User: The target is a TIGR00725 family protein from Betaproteobacteria, possibly a single domain of it, and the binder is a nanobody.

Target sequence: MPVGVIGPRVATEEQTRVAETIAHALARAGIAIVGGGKGGVMEAAARGAHRAGGVAIGLLPEDDAQRANRYLSVALPTGLGITRNSLIARSSLCLVAVGGGLGTLSEIALGLQWGKPVFAACDAPLVAGVETFASADVLLVRAARWLTMLA

Starting nanobody: QVQLVESGGGSVQAGGSLRLSCAASGTFSSFLVVGWFRQAPGKEREGVAALIIAIDFPYYADSVKGRFTVSLDNAKNTVYLQMNSLKPEDTALYYCAATSESVVSIFNPGDYDYWGQGTQVTVSA

How does the starting design sit?

Reply: It lies against a helical, largely hydrophobic patch. Numbering the nanobody sequentially, Leu32 and Val33 in CDR1 meet the target's Val141, with Leu32 also reaching Arg145. In CDR2, Ile52 covers the target's Leu140 and Val141, Ile55 its Ala29 and Ala144, and Phe57 its His24, Ala25, Arg28 and Leu140.

The backbone of the binder's Asp56 hydrogen-bonds to target Arg28. The binder's Tyr59 and, in CDR3, Ile106 both lean on target Asp137 and hydrogen-bond to it, and Tyr59 also touches Leu140. These structures are computed, and every effect on binding is a judgment from how a prediction rates the interface, not a measurement.

User: Each step makes swaps in the nanobody and is compared with the parent, the best design so far. What do Ala54Met and Ser105Thr do?

Reply: Predicted affinity falls sharply. In the parent, Ala54 grazes the target's Ala144 and Thr148, and Ser105 its Asp137 and Val138. The variant cannot be placed reliably, so there are no new contacts to read. Either larger side chain might crowd the interface.

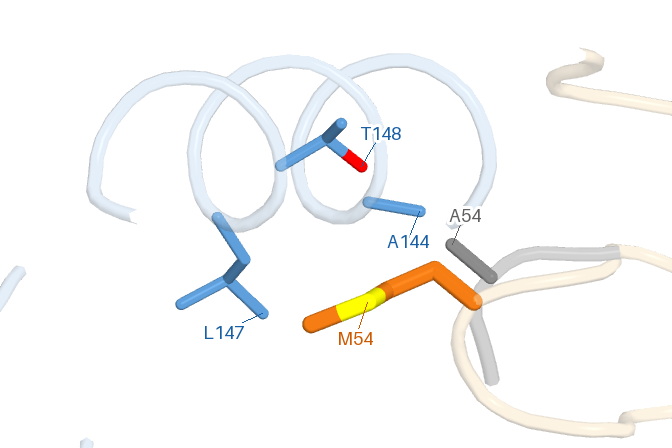
Ala54Met near target Ala144, Leu147 and Thr148, with the old side chain gray, the new one orange and target residues blue. Here and below, any dashes link polar atoms that lie close in one sampled model; the description keeps to bonds found in a majority of the models.

User: And Leu32Phe with Ser105Lys?

Reply: That is a much poorer predicted binder, with no dependable pose. Leu32 rests against the target's Val141 and Arg145, where a rigid ring may fit badly. Lysine also adds length and charge at 105, so the cause stays open.

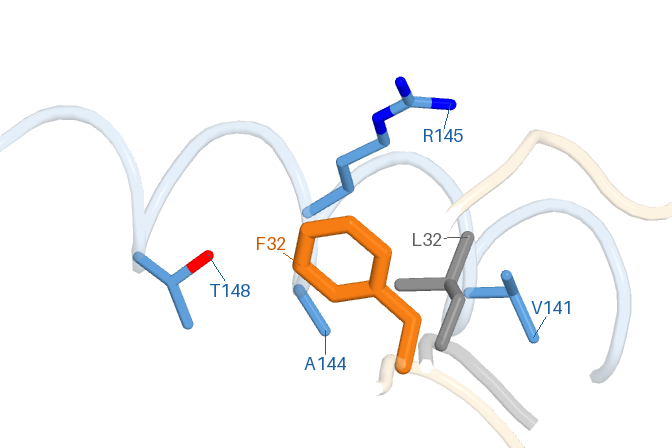
Leu32Phe beside target Val141, Ala144, Arg145 and Thr148.

User: What about Glu101Gly and Val103Ile?

Reply: Predicted affinity rises, and this becomes the parent. Val103 only brushes the target's Val138 and Val141, whereas isoleucine, one carbon larger, settles against both. Position 101 makes no lasting contact before or after. Fuller hydrophobic packing is a plausible explanation, though glycine could also help by freeing the loop.

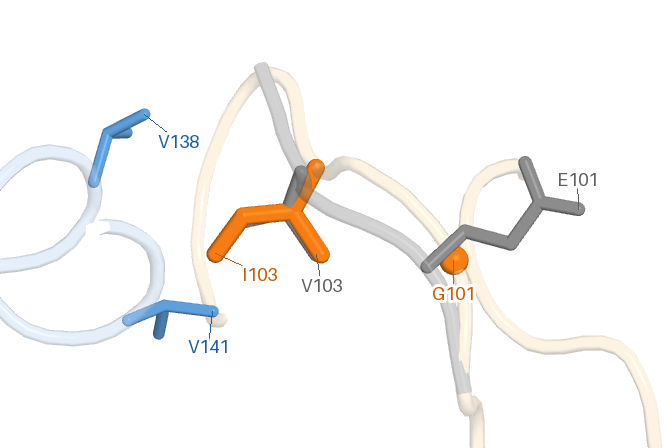
Val103Ile and Glu101Gly, with target Val138 and Val141.

User: How do Ser102Arg and Ser105Asp fare?

Reply: They score far below the parent, and the pose becomes uncertain. Ser102 sits at the edge of the target's Arg145, and Ser105 at the edge of its Asp137. Each swap brings like charges together, so repulsion at either site is a reasonable guess.

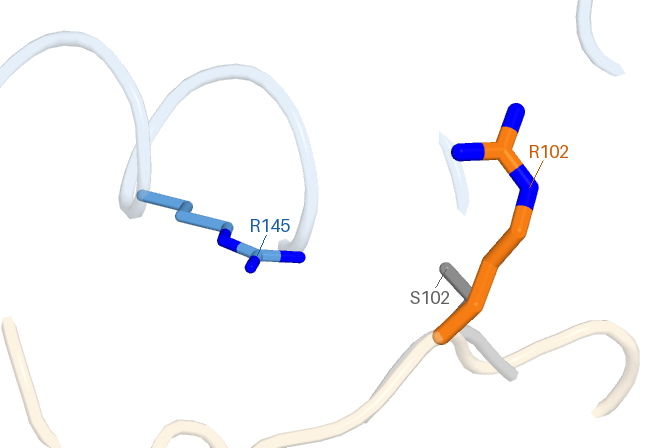
Ser102Arg near target Arg145.

User: What happens with Asp56Leu and Phe57Met?

Reply: Predicted affinity is much lower, and no clear binding position emerges. Methionine lacks the flat ring that Phe57 lays across the target's Ala25, Arg28 and Leu140. Asp56 bonds to Arg28 through its backbone, which leucine could do too, but the negative charge near that arginine is gone. Either loss could matter.

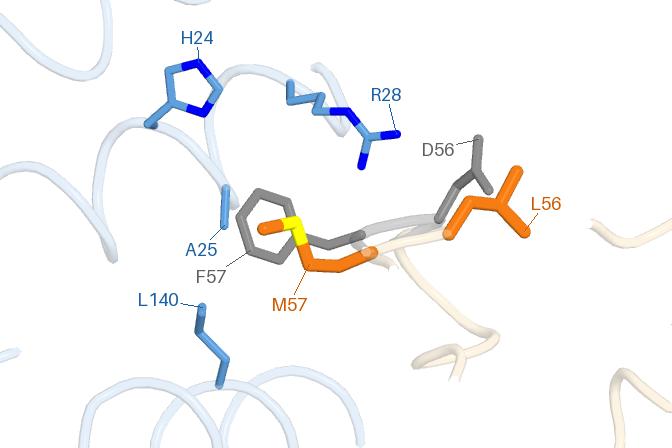
Phe57Met and Asp56Leu, with target His24, Ala25, Arg28 and Leu140.

User: And Ile52Arg by itself?

Reply: Predicted affinity drops steeply, leaving no trustworthy pose. Ile52 sits on the target's Leu140 and Val141, in the middle of the hydrophobic patch. Arginine is probably too long for that space, and burying its charge there would be costly.

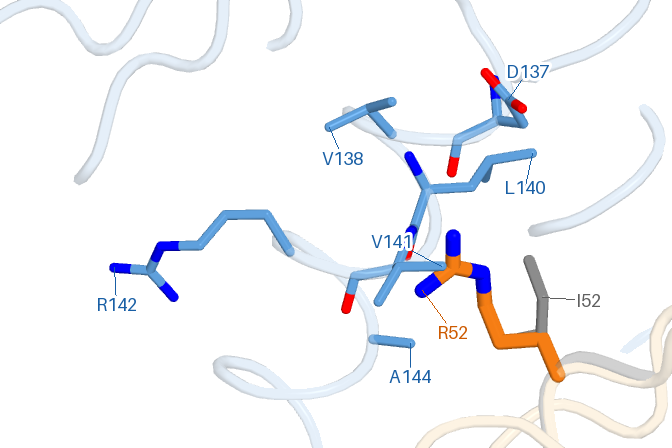
Ile52Arg laid onto the earlier design's pose, near target Asp137, Leu140 and Val141.

User: What does Ile103Arg do?

Reply: Predicted affinity is about level, so the parent stays. Arginine gives up the target's Val138 and Val141, reaching instead to lie on Phe133 and hydrogen-bond to the backbone of Thr132. The binder's Ser102 gains contact with Arg145 and its Val104 with Val141, while Tyr59 loses its hydrogen bond to Asp137. Gains and losses appear to cancel.

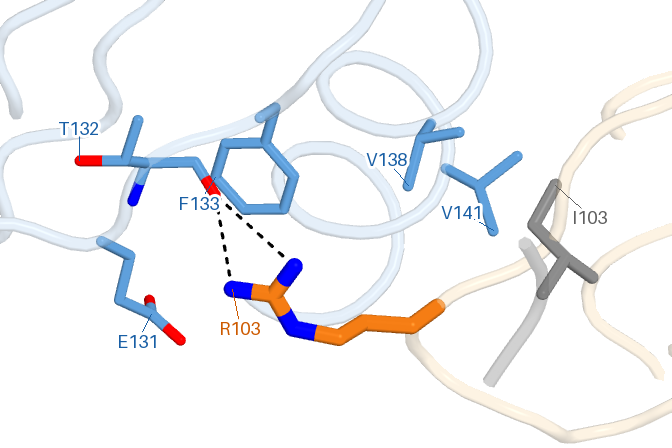
Ile103Arg with target Thr132, Phe133, Val138 and Val141.

User: How about Leu32Ile with Tyr59Phe?

Reply: This is a better predicted binder, and both swaps carry forward. Ile32 keeps the target's Val141 and Arg145 and adds Ala144. Phe59 still lies against Asp137 and Leu140, but without a hydroxyl it loses the hydrogen bond to Asp137's backbone. The binder's Phe57 also slips off Leu140. That hydrogen bond seems dispensable here, although the gain cannot be assigned to either swap alone.

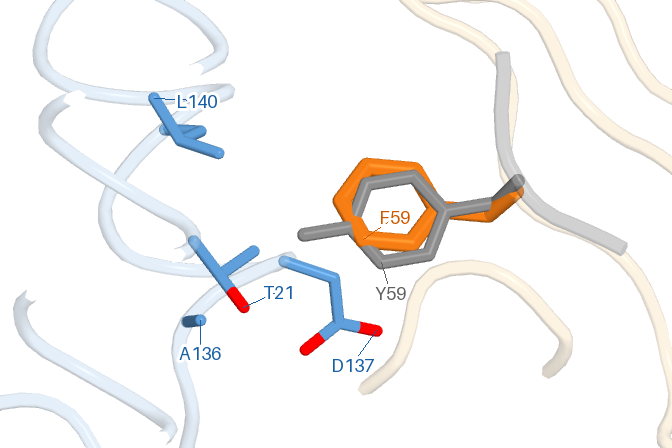
Tyr59Phe beside target Asp137 and Leu140.

User: What comes of Val33Thr and Val104Asp?

Reply: Predicted affinity is lower. Thr33 meets the target's Val141 as valine does, and position 104 only skims Val138 in both designs, so the contacts do not explain it. Both swaps put polar groups beside hydrophobic target residues, which may cost favorable contacts with water.

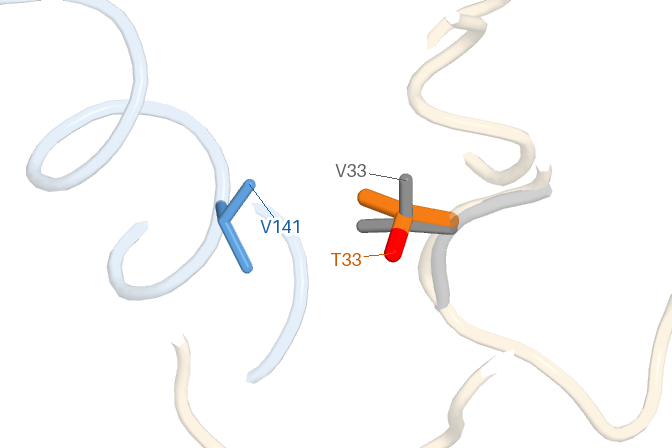
Val33Thr against target Val141.

User: And Ser105Arg alone?

Reply: It scores below the parent. One might expect a salt bridge with the target's Asp137, but arginine, like serine, makes only glancing contact with Asp137 and Val138. The contacts show no cause for the drop, but they do show that a nearby opposite charge need not pair up.

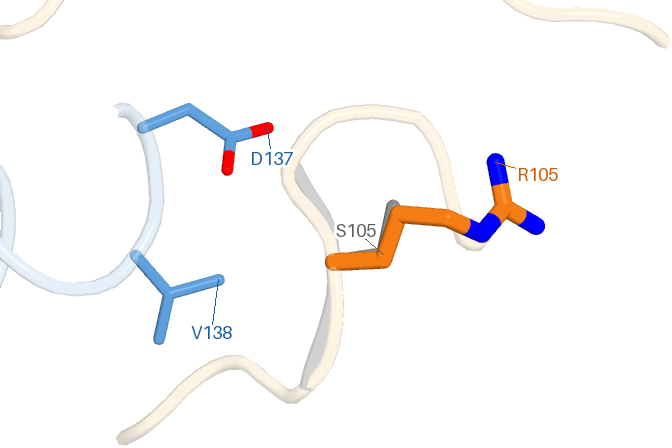
Ser105Arg near target Asp137 and Val138.

User: What about Pro58Asp with Ser105Gly?

Reply: Predicted affinity falls a long way, and the nanobody docks differently. Asp58 loses proline's light touch on the target's Arg28. Gly105 leaves Asp137 and Val138 and forms backbone-to-backbone hydrogen bonds with the target's Leu147 and Leu150. Removing a proline and adding a glycine both tend to loosen loops, which might explain the move.

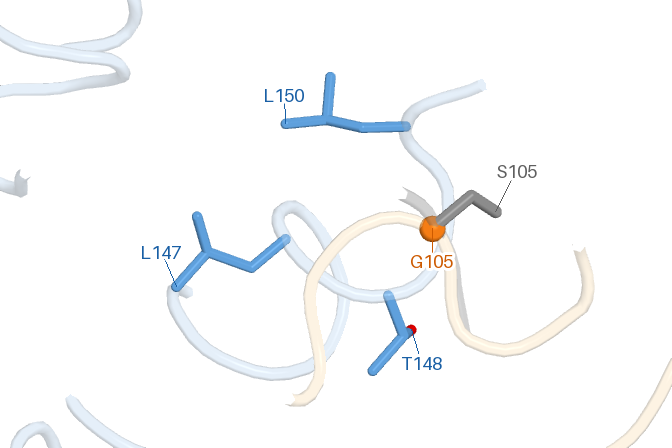
Ser105Gly with target Leu147, Thr148 and Leu150, the old binder laid onto the new pose.

User: How do Ala54Leu and Phe57His compare?

Reply: They score far below the parent despite several new contacts. Leu54 presses against the target's Ala144, Leu147 and Thr148, where alanine makes scant contact. His57 keeps Ala25 and gains Leu140, but loses phenylalanine's contacts with His24 and Arg28.

Elsewhere, the binder's Asp56 forms a salt bridge with Arg28, and Ser102 hydrogen-bonds to Arg145. Ile32, however, shifts from Val141 and Ala144 to Thr148, and Ile55 loses Ala144. The additions apparently cannot make up for the disturbed hydrophobic center.

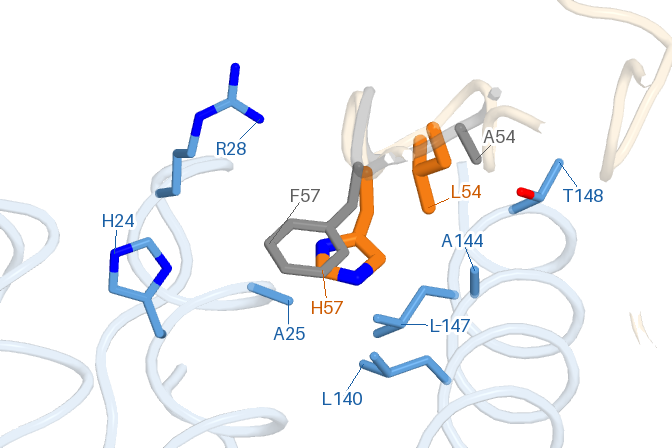
Phe57His and Ala54Leu, with target His24, Ala25, Arg28, Leu140, Ala144, Leu147 and Thr148.

User: What does Gly101Ile do?

Reply: It gives a far poorer predicted binder. In this parent Gly101 just reaches the target's Arg145. Isoleucine holds no steady contact, and the binder's Ile32 loses Ala144. These changes seem small for such a drop. Perhaps a branched side chain restricts a loop shape that glycine allows.

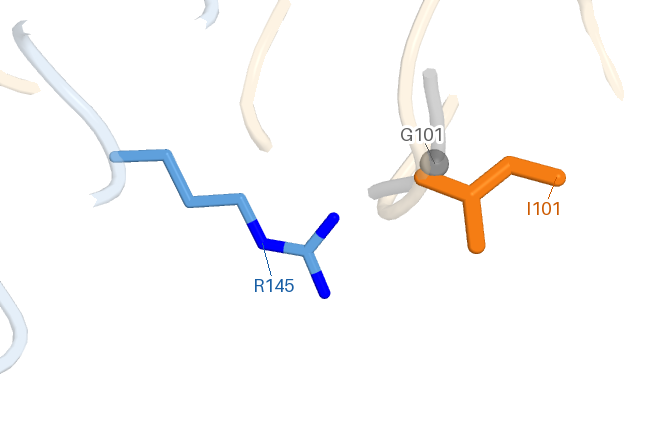
Gly101Ile near target Arg145.

User: And Ile52Tyr?

Reply: Predicted affinity is far lower, and the placement becomes unreliable. Tyrosine puts a broad ring and a hydroxyl where isoleucine fits against the target's Leu140 and Val141. Taken with the arginine result, this suggests little room at 52 for anything large or polar.

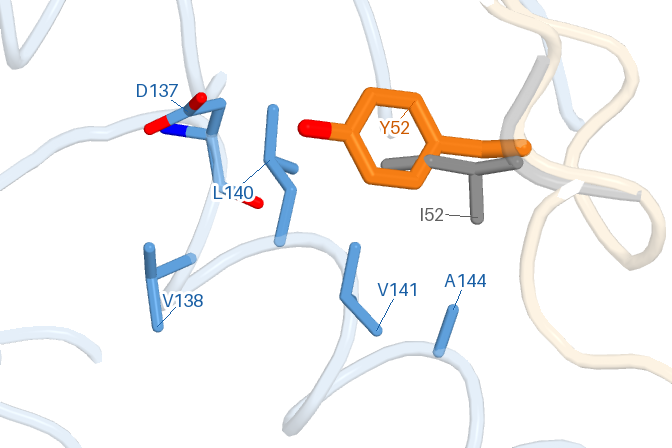
Ile52Tyr beside target Asp137, Leu140, Val141 and Ala144.

User: What is the effect of Ala54Pro?

Reply: Predicted affinity rises, making this the new parent. Proline turns alanine's slight touch on the target's Ala144 and Thr148 into firm contact, though the binder's Ile32 loses Ala144. Its compact ring probably fills the gap and may stiffen CDR2. Methionine and leucine could be too long for this spot, but each comes with another swap, so that is unproven.

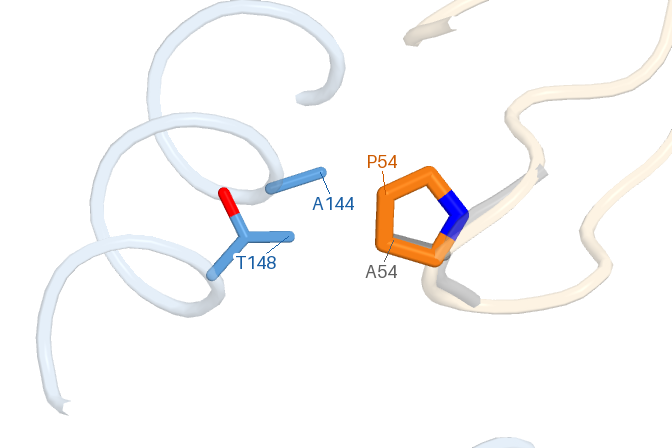
Ala54Pro against target Ala144 and Thr148.

User: How about Phe59His and Ile106Tyr?

Reply: The pair scores far below the parent. His59 loses phenylalanine's hold on the target's Asp137 and Leu140. Tyr106 still touches Asp137 but lacks isoleucine's backbone hydrogen bond to it. The binder's Ile32 also loses Val141, and Phe57 loses His24. A backbone hydrogen bond from Gly101 to target Arg145, present in this parent, disappears too. Weakening the grip around Asp137 seems to unsettle the wider interface.

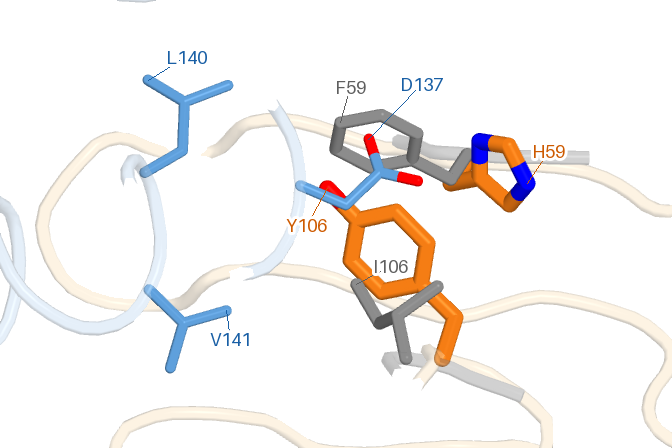
Ile106Tyr and Phe59His, with target Asp137, Leu140 and Val141.

User: What happens with Asp56Trp and Gly101Trp?

Reply: Predicted affinity falls heavily. Both parent residues make backbone hydrogen bonds, Asp56 to the target's Arg28 and Gly101 to its Arg145, and both bonds vanish. Trp56 hardly reaches Arg28, while Trp101 lies against Arg145 and the binder's Ile55 picks up Leu140. Bulky side chains can evidently cost a backbone bond, probably by displacing the loop.

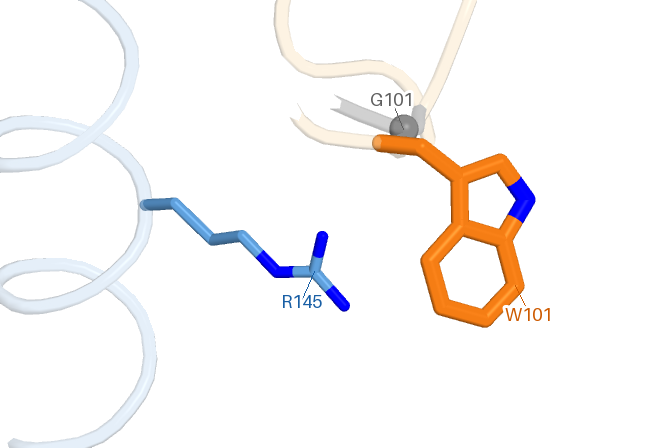
Gly101Trp beside target Arg145.

User: And Ile103Phe?

Reply: It is a poorer predicted binder. Phenylalanine keeps the target's Val141 but loses Val138, although the binder's Ile32 regains Ala144. The ring seems to fit the two valines less well than isoleucine does, and it lacks the compensating contacts that arginine finds at Thr132 and Phe133.

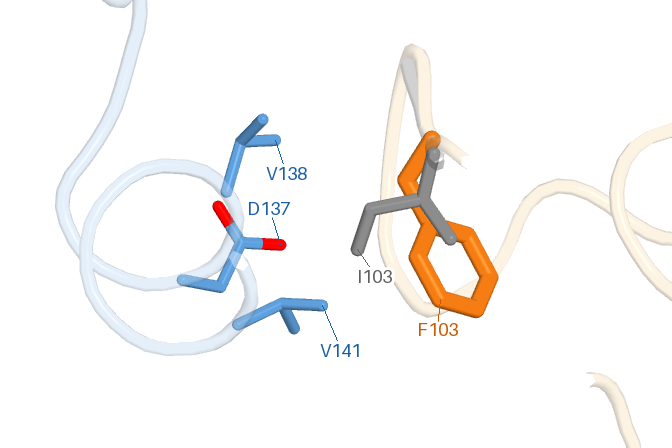
Ile103Phe near target Asp137, Val138 and Val141.

User: Which design is best overall?

Reply: The one carrying Leu32Ile, Ala54Pro, Tyr59Phe, Glu101Gly and Val103Ile. Its predicted affinity is far higher than the starting design's, and its interface is modelled with confidence.

Final nanobody: QVQLVESGGGSVQAGGSLRLSCAASGTFSSFIVVGWFRQAPGKEREGVAALIIPIDFPFYADSVKGRFTVSLDNAKNTVYLQMNSLKPEDTALYYCAATSGSIVSIFNPGDYDYWGQGTQVTVSA

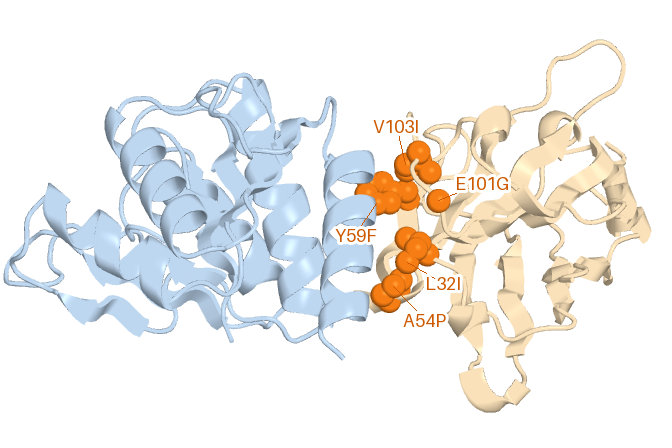
The whole final complex, with the target pale blue, the binder pale orange and side chains that differ from the start as orange spheres.

User: So what does this target want from a binder?

Reply: The predictions favor close, moderately sized hydrophobic cover over the target's Val138, Leu140, Val141 and Ala144. On the binder, that means isoleucine at 32, 52, 55 and 103, valine at 33, and proline at 54 against Ala144 and Thr148. Phenylalanine suits 57, over His24, Ala25 and Arg28, and 59, over Asp137 and Leu140.

Around that center, they favor keeping the backbone hydrogen bonds from the binder's Asp56 to target Arg28, Gly101 to Arg145, and Ile106 to Asp137. Serine is the safest choice at 105, where every variant with a replacement scores lower, though only arginine is tested alone.

They disfavor large or charged residues at 52, isoleucine at 101 and phenylalanine at 103. Less certainly, because those swaps come in pairs, they discourage histidine at 57 or 59, polar residues at 33 or 104, and like charges facing the target's Asp137 or Arg145. Small refinements of shape fare best here, and new polar contacts do not appear to repay a disturbed hydrophobic center.